Mutating a minibinder against the C-terminal domain of a pilus biosynthesis protein

The binder covered an exposed strand of its target, one side of a nearby helix, and a patch of hydrophobic and polar side chains around the start of the chain. The target was a bacterial toxin co-regulated pilus biosynthesis protein Q C-terminal domain-containing protein, and the binder had 86 residues, with four helices and a short strand. All structures here were modeled, so every effect on binding is a prediction and not a measurement.

Target sequence: MFVRYETNLTFRGTQHRKGIFAAMGDLKRMKVMSEQEYYWYKSTAAWFNNNLENPKCFKEPIAPDVRFVAQSWFFNVPSLYLEKSNEVAELLKKYGITVTFRLSIKPGKIIYSDNIQLVVVPNDS

Starting binder, the initial baseline: DEEERLLSIVLKVLEELFDDDDDEEVVIPASATSTPRYRALLARYFRRLLRLARGYAKASPRRRRFYRRLFRRLYRRFLRRARRFA

Here is the predicted structure of the unmutated complex.
């Protein structure tokens, strides 16, 4: 079973919804966070960068438009990744960004997997 | 390390279940996942998931088809219960 935190923000010129990692970038650019929140944001972003594999590690050529639709999903297990994602979701919600939690057995075609995350291309939607 | 091995087994089983099965998706508010009721649901699900993974790891190739049915049943039951948080 897999989970994805998804926001109401979309990538420019598309209907594809941003996950919480892309939305964290938007939150930073909005410059609305307090000094304490911004410090927490920086440390949390660094933690994810150090503890989560970058999807760019895929060596197979992927069509340029596919990379805009690719989605990262976590395993649905108790973990620090889900706890930190919940904290990010609360910060996003504080500043008007709605976050939903999607649950799926097969979220799409797998292009990367490990014991923490799955990266997929969604099936024809 | 045992948990990591069991999670690798769970991933393997999920990939085997991907083929041609109907997919169900549940969407809930992210705030619902912080509630004690959801956390208890997830904890029970995780405990059962690990138990099935242990059984699958010990099973003969023949018995693994039975375990795959049990994994599918566990996932569908979790999805049904999670819908209550929508």
């Amino acid at each position: 079973m897999f989970v994805r935190y998804e926001t109401n923000l979309t990538f420019r010129g598309t209907q594809h919804r941003k996950g919480i990692f892309a939305a964290m970038g938007d939150l930073k650019r909005m410059k609305v966070m307090s000094e304490q929140e911004y410090y927490w944001y920086k440390s949390t972003a660094a933690w994810f960068n150090n503890n989560l594999e970058n999807p760019k590690c895929f060596k197979e050529p992927i069509a340029p438009d596919v990379r805009f639709v690719a989605q990262s999903w976590f395993f649905n297990v108790p973990s620090l990744y889900l706890e930190k994602s919940n904290e990010v979701a609360e910060l996003l919600k504080k500043y008007g960004i709605t976050v939903t939690f999607r649950l799926s057995i097969k979220p799409g075609k797998i292009i990367y997997s490990d014991n923490i995350q799955l990266v997929v291309v969604p099936n024809d939607s | 390390d045992e948990e990591e091995r069991l999670l690798s087994i769970v991933l393997k089983v999920l990939e085997e279940l991907f083929d041609d099965d109907d997919d169900e998706e549940v969407v809930i508010p992210a705030s619902a996942t912080s509630t004690p009721r959801y956390r208890a649901l997830l904890a029970r699900y995780f405990r059962r998931l690990l138990r099935l993974a242990r059984g699958y790891a010990k099973a003969s190739p023949r018995r693994r088809r039975f375990y795959r049915r049990l994994f599918r049943r566990l996932y569908r039951r979790f999805l049904r219960r999670a819908r209550r948080f929508a």

The first mutant combined E25I, A30V and Y38F. Binder Glu25 had formed a salt bridge with target Arg102, Ala30 had rested on target Tyr5 and Val99, and Tyr38 had grazed target Asn76, Phe101 and Leu103. Predicted binding was severely impaired. Phe38 settled against target Phe101, but Ile25 lost the salt bridge and Val30 lost a backbone hydrogen bond to target Val99. Valine may have been too bulky there, though its effect was not isolated.

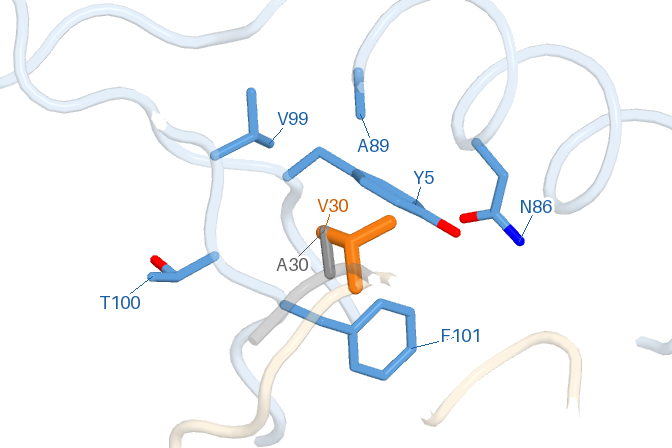
A30V near target Tyr5, Asn86 and Val99, with the old side chain gray, the new one orange and target residues blue. In every panel, a dashed line is a polar contact in that particular model; the text follows the consensus of the predictions, so the two can differ.

I28L changed a binder strand residue that lay against target Phe101 and paired with its backbone. The mutant was predicted to bind about as tightly as the baseline. Leucine preserved both interactions, as suited a similar aliphatic side chain, and was not carried forward.

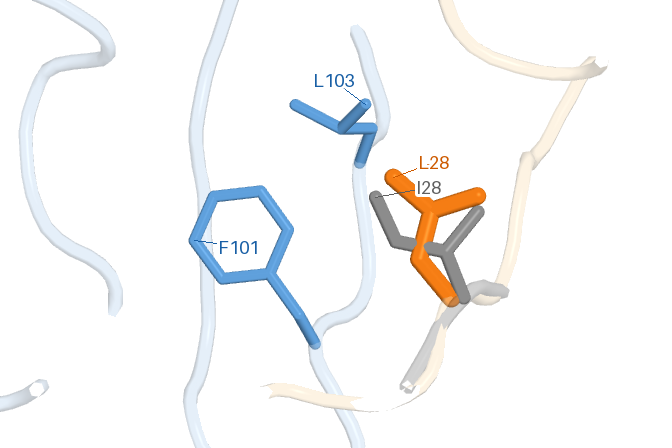
I28L beside target Phe101 and Leu103.

E4I, T33K and L79W came together. Binder Glu4 had brushed target Asn115, Thr33 had hydrogen-bonded to target Asn86 and touched Phe101, and Leu79 had met target Met1, Leu103 and Ile105. The baseline was computed to be the better binder by far. The mutant could not be placed reliably, so crowding by the larger lysine or tryptophan remained a guess.

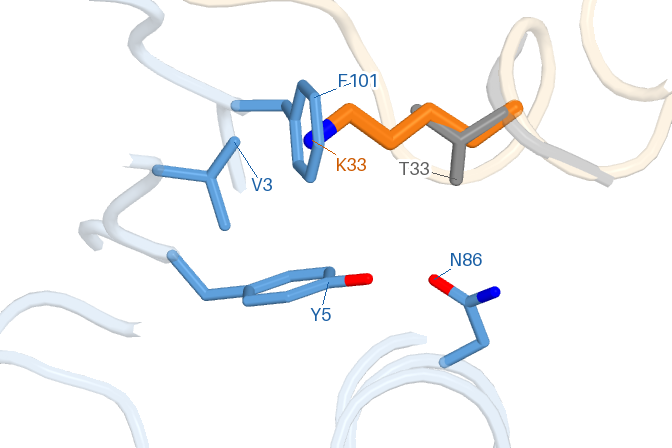
T33K laid onto the baseline pose, near target Tyr5, Asn86 and Phe101.

E4S, I28Y and A30V altered the binder's glancing contact with target Asn115 and its backbone partners for target Phe101 and Val99. The prediction was a large regression from the baseline. No dependable arrangement of the complex emerged. Added bulk at binder positions 28 and 30 might have disturbed the backbone pairing.

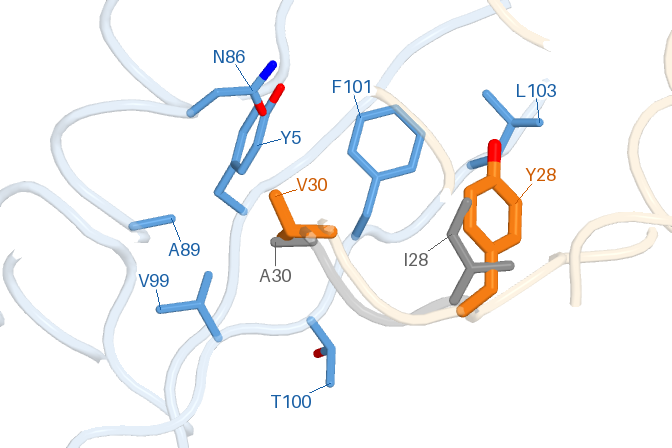
A30V and I28Y near target Tyr5, Val99, Phe101 and Leu103.

D23E lengthened a binder loop residue that had hydrogen-bonded to target Ser104 and the backbone of target Ile105 and Lys106. Adopting it was expected to make no real difference to binding. Glu23 only skimmed target Lys106 and Asn123, which suggested that the lost bonds had contributed little overall.

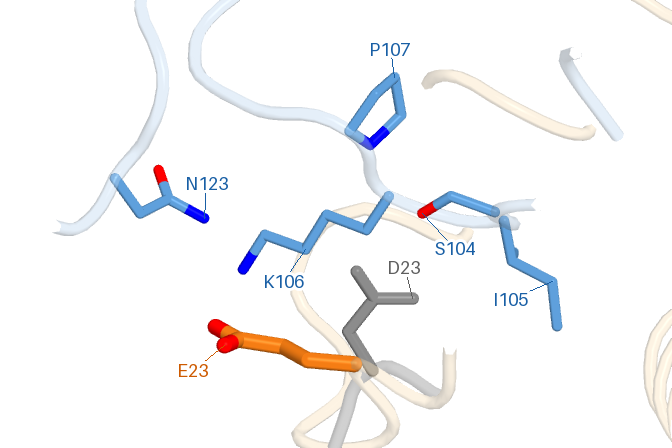
D23E near target Ser104, Ile105, Lys106 and Asn123.

F46I replaced a ring on the binder's third helix that had leaned on target Val77 and Pro78. Modeled binding was impaired. Ile46 still reached both, but binder Ser8 lost its hydrogen bond to target Asn115, and Glu15 left target Ile110. Isoleucine branches next to the backbone, which suits helices poorly and may have shifted the binder.

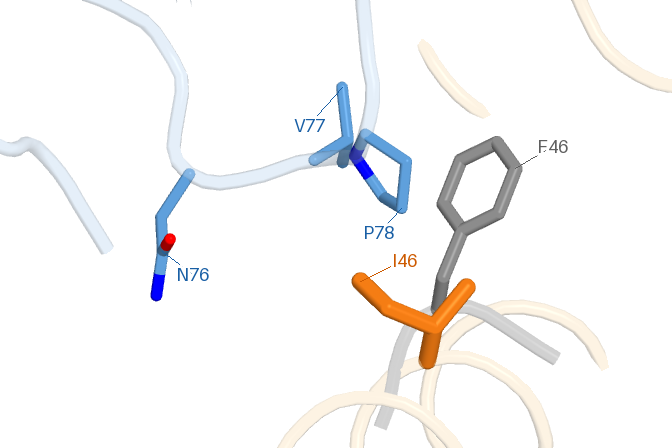
F46I beside target Asn76, Val77 and Pro78.

The next mutant carried E24Y, I28V and Y75M. Binder Glu24 had lightly touched target Leu103 through Ile105, Ile28 had paired with target Phe101, and Tyr75 had covered target Met1 and Ile105. This sequence bound with essentially unchanged tightness in the model. Tyr24 gained a backbone hydrogen bond to target Ile105, while Val28 and Met75 kept the old contacts, apparently as adequate hydrophobic substitutes.

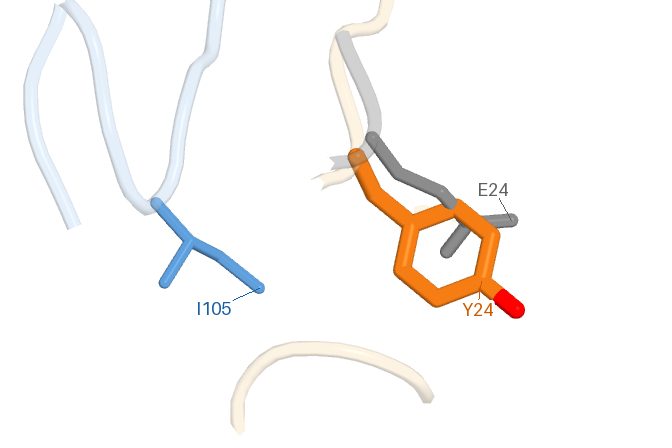
E24Y beside target Ile105.

E24D shortened the same binder loop residue at the fringe of target Leu103, Ser104 and Ile105. The mutant was predicted to match the baseline. Aspartate retained the charge and the faint contacts, probably leaving the target with much the same surface to meet.

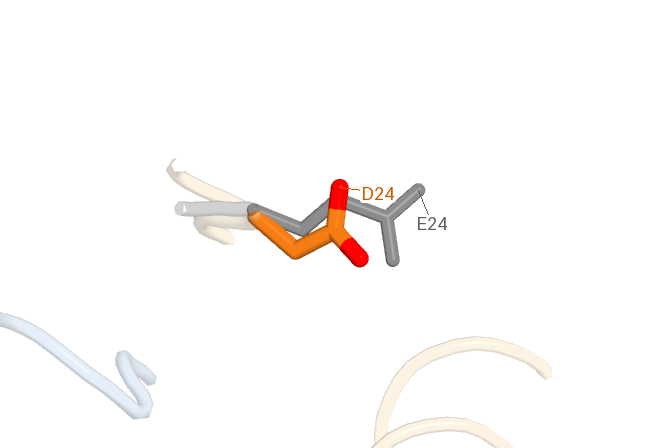
E24D, with no target residue close enough to be drawn.

E4H, V26L and F46V followed. Binder Glu4 had grazed target Asn115, Val26 had paired with target Leu103, and Phe46 had spanned target Val77 and Pro78. The computed result was a regression from the baseline. Leu26 kept its pairing, but His4 had no stable partner, Val46 missed target Pro78, and the binder's fourth helix lost packing against target Met1, Leu103 and Ile105. Valine branches as isoleucine does and may have caused similar trouble at position 46, although the other mutations could have contributed.

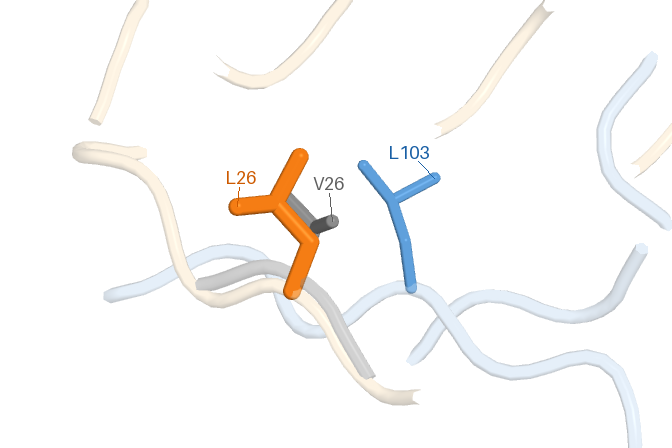
V26L beside target Leu103.

E15A, A30S and Y45M were tried jointly. Binder Glu15 had contacted target Ile110, Ala30 had sat on target Tyr5 and Val99, and Tyr45 had just reached target Met1 and Asn76. Taking them on was predicted to bring a large loss of binding. Ala15 lost steady contact and Met45 only brushed target Asn76, while Ser30 added hydrogen bonds to target Lys93 and the Val99 backbone. Those bonds apparently could not offset the costs, whichever mutation caused them.

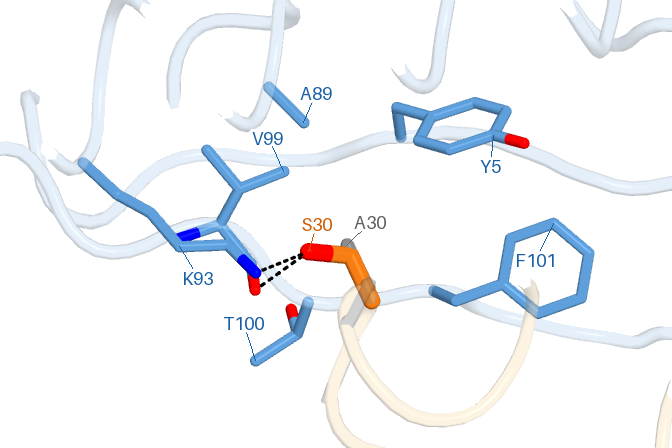
A30S near target Tyr5, Lys93 and Val99.

L11K, F18A and F46Y changed hydrophobic residues of the binder. Leu11 had lain against target Phe2, Phe75 and Asp114, and Phe46 against target Val77 and Pro78. Phe18 had nestled among target Phe2, Ile105, Lys106, Pro107, Ile110 and Leu118. Predicted binding improved, and this mutant became the baseline. Lys11 touched target Phe75 and Asn115 and hydrogen-bonded to target Ser113 and the Asp114 backbone. Ala18 retained only target Ile105, and Tyr46 kept the old ring's partners. Lysine's hydrocarbon stem and polar tip plausibly suited this mixed surface, but the gain could be assigned only to the set.

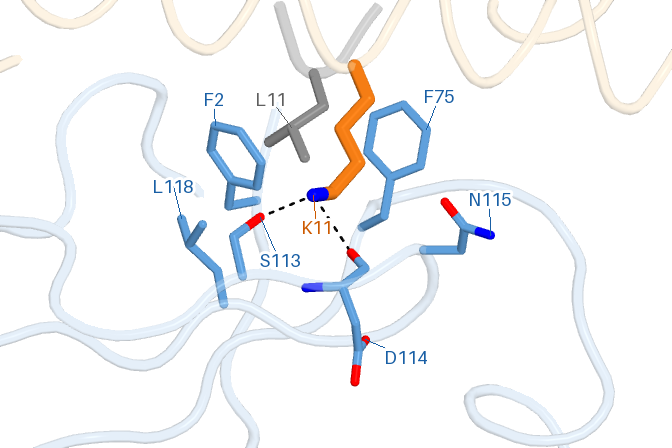
L11K near target Phe75, Ser113, Asp114 and Asn115.

On that baseline came E15L, I28L and L42Y. Binder Glu15 had touched target Ile110 and hydrogen-bonded to Ser113, Ile28 had paired with target Phe101, and Leu42 had met target Asn76 and Pro78. The sequence was computed to bind about equally tightly. Leu15 moved to target Phe75, Leu28 held the pairing, and Tyr42 bonded to the target Asn76 backbone. Binder Lys11 traded its hydrogen bonds for one to the target Asn115 backbone, so gains and losses may have cancelled.

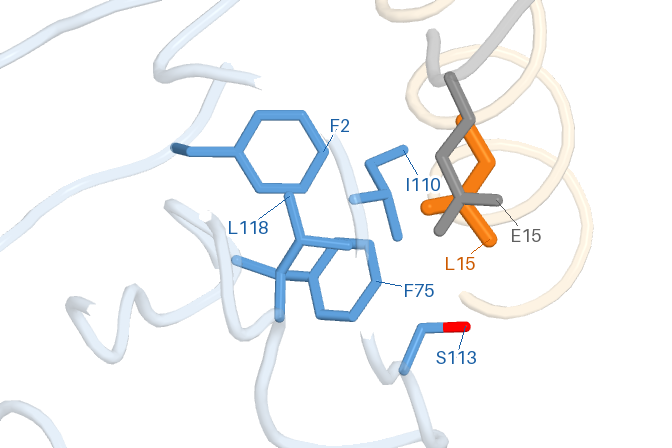
E15L near target Phe75, Ile110 and Ser113.

V27T, R39K and Y46S were combined. Binder Val27 had rested on target Thr100 and Arg102, Arg39 had formed a salt bridge with target Glu83, and Tyr46 had covered target Val77 and Pro78. The baseline was matched in predicted binding. Thr27 kept only target Thr100, Ser46 kept only target Pro78, and Lys39 lost the bridge. New contacts elsewhere, including a hydrogen bond from binder Thr33 to target Tyr5, may have compensated. A ring at position 46 seemed dispensable here.

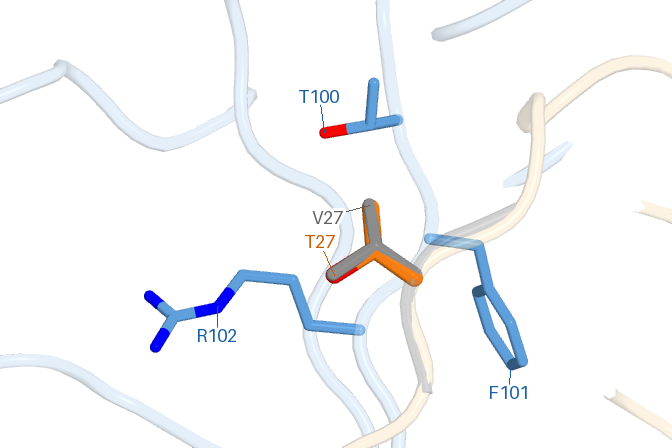
V27T beside target Thr100, Phe101 and Arg102.

Y45I removed a ring on the binder's third helix that had pressed against target Met1. It registered as a large predicted regression. Ile45 made no lasting target contact, and binder Leu14 switched from target Ile105 to Met1. Tyrosine's reach or its support of the binder's fold may have mattered, consistent with the earlier mutant containing Y45M.

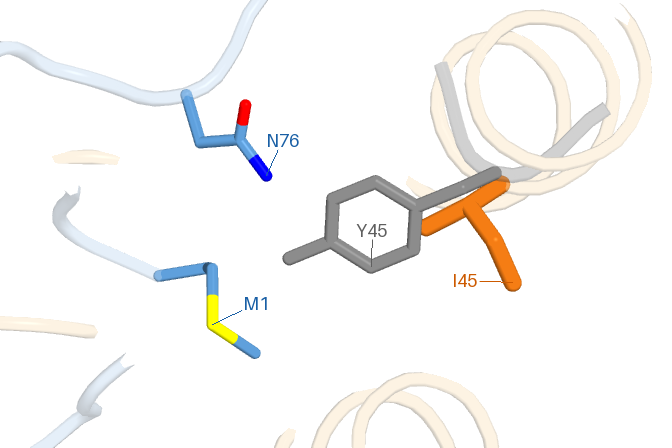
Y45I near target Met1 and Asn76.

L7P, E15D and I28Q came next. Binder Leu7 had skimmed target Phe75 and Val77, Glu15 had engaged target Ile110 and Ser113, and Ile28 had lain on target Phe101. Accepting these mutations was expected to weaken binding greatly. The model gave no trustworthy placement. Proline could have disrupted the first helix, or glutamine could have spoiled hydrophobic packing, but the effects could not be separated.

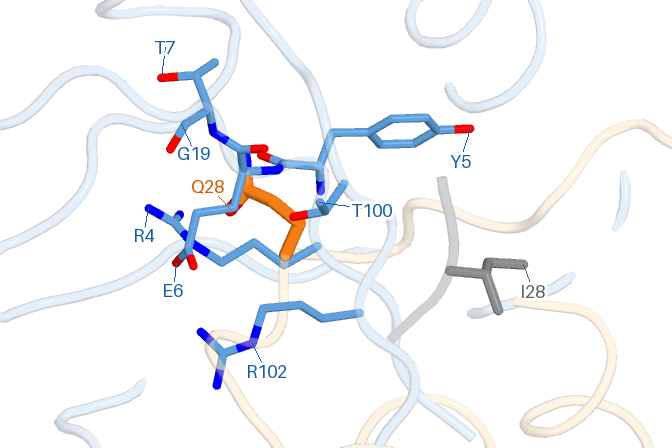
I28Q laid onto the baseline pose, near target Tyr5, Thr100 and Arg102.

S31H enlarged a residue on the binder's second helix that had scarcely reached target Glu90 and Lys93. Modeled binding was preserved. Histidine made the same marginal contacts, probably because this position had room to spare at the rim.

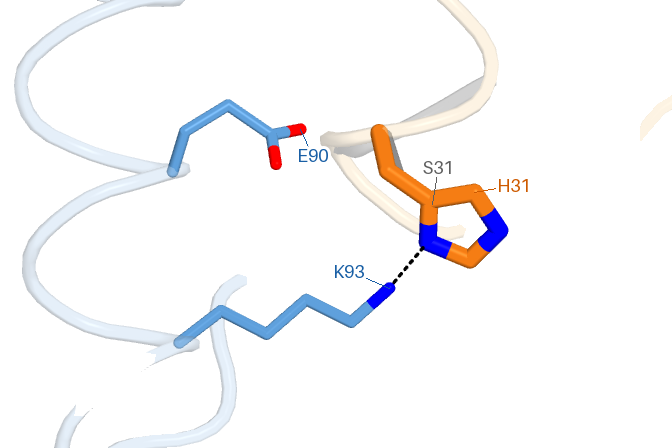
S31H near target Glu90 and Lys93.

F78Y added a hydroxyl to a ring on the binder's fourth helix that had sat on target Met1 and Leu103. The mutant was predicted to hold the target about as tightly as before. Tyr78 kept that packing and hydrogen-bonded to target Asn76, while binder Leu14 lost target Phe75. The new bond may have been worth little more than one to water.

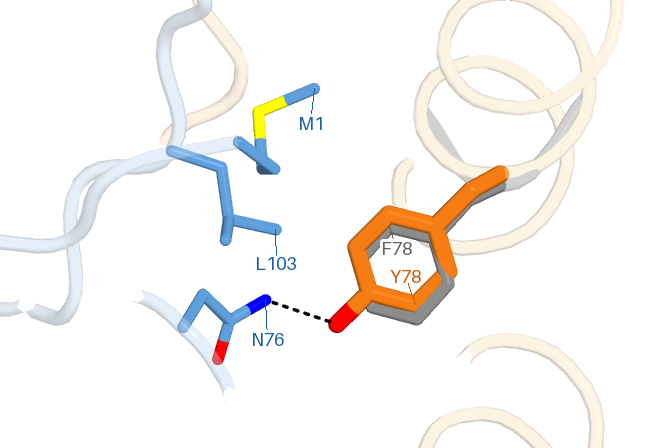
F78Y near target Met1, Asn76 and Leu103.

K11F, I28F and A30G were introduced together. Binder Lys11 had bonded to target Ser113 and Asp114, Ile28 had paired with target Phe101, and Ala30 had fitted against target Tyr5, Val99 and Thr100. The baseline remained the better predicted binder. Phe28 additionally reached target Leu103, but binder Val26 lost its packing there. Phe11 gave up lysine's hydrogen bonds, and Gly30 kept only its backbone bond to target Val99. Any of these losses might have contributed.

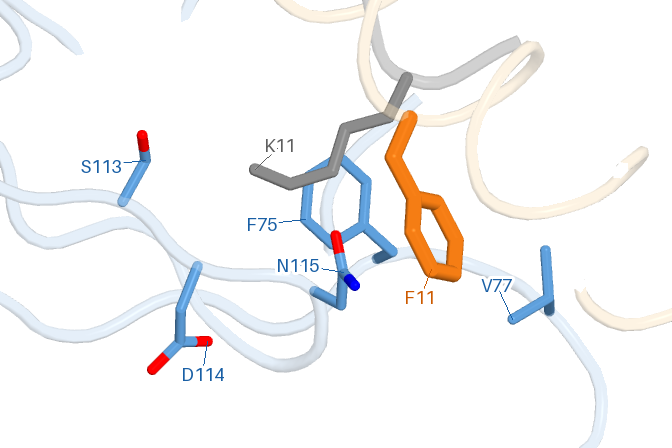
K11F near target Phe75, Ser113, Asp114 and Asn115.

E15R reversed the charge of a residue on the binder's first helix that had touched target Ile110 and hydrogen-bonded to Ser113. The prediction was an improvement on the baseline, and the mutation was kept. Arg15 lay along target Phe75 and Leu118 and bonded to the target Asp114 backbone, while binder Lys11 shifted its hydrogen bonding to the target Asn115 backbone. Binder Leu7 and Ala18 gained contact with target Val77 and Phe2, respectively. Arginine probably fitted because it could both cover hydrophobic surface and donate a hydrogen bond, whereas leucine had offered only packing.

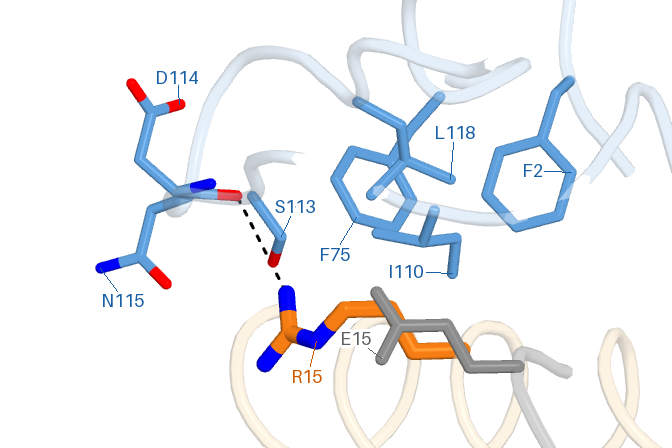
E15R near target Phe75, Asp114, Asn115 and Leu118.

The best design overall carried L11K, E15R, F18A and F46Y. It was predicted to bind far better than the starting design, and its interface was modeled with confidence.

Final binder: DEEERLLSIVKKVLRELADDDDDEEVVIPASATSTPRYRALLARYYRRLLRLARGYAKASPRRRRFYRRLFRRLYRRFLRRARRFA

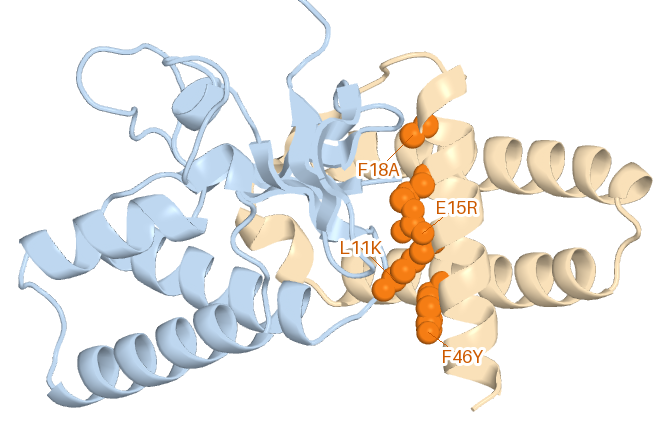
The whole final complex, with the target pale blue, the binder pale orange and side chains that differ from the start as orange spheres.

The predictions favored a binder that paired its backbone with target Val99, Phe101, Leu103 and Ile105 through binder positions 30, 28, 26 and 24. Position 28 accepted isoleucine, leucine or valine. Aromatic or polar residues there, and every replacement of Ala30, appeared only in mutants predicted to bind worse, though always alongside other mutations. On the binder's first helix, the models favored long, positively charged side chains at positions 11 and 15, lying across target Phe75 and bonding to the backbone of target Asp114 and Asn115. Only Arg15 showed that benefit in isolation.

The predictions also favored keeping binder Tyr45 near target Met1 and Asn76, and avoiding isoleucine, and possibly valine, at binder position 46 beside target Val77 and Pro78. Binder Tyr75, Phe78 and Leu79 supplied hydrophobic cover for the patch formed by target Met1, Leu103 and Ile105. Binder positions 23, 24 and 31 tolerated the mutations tried, and an extra hydrogen bond was not by itself enough to improve predicted binding.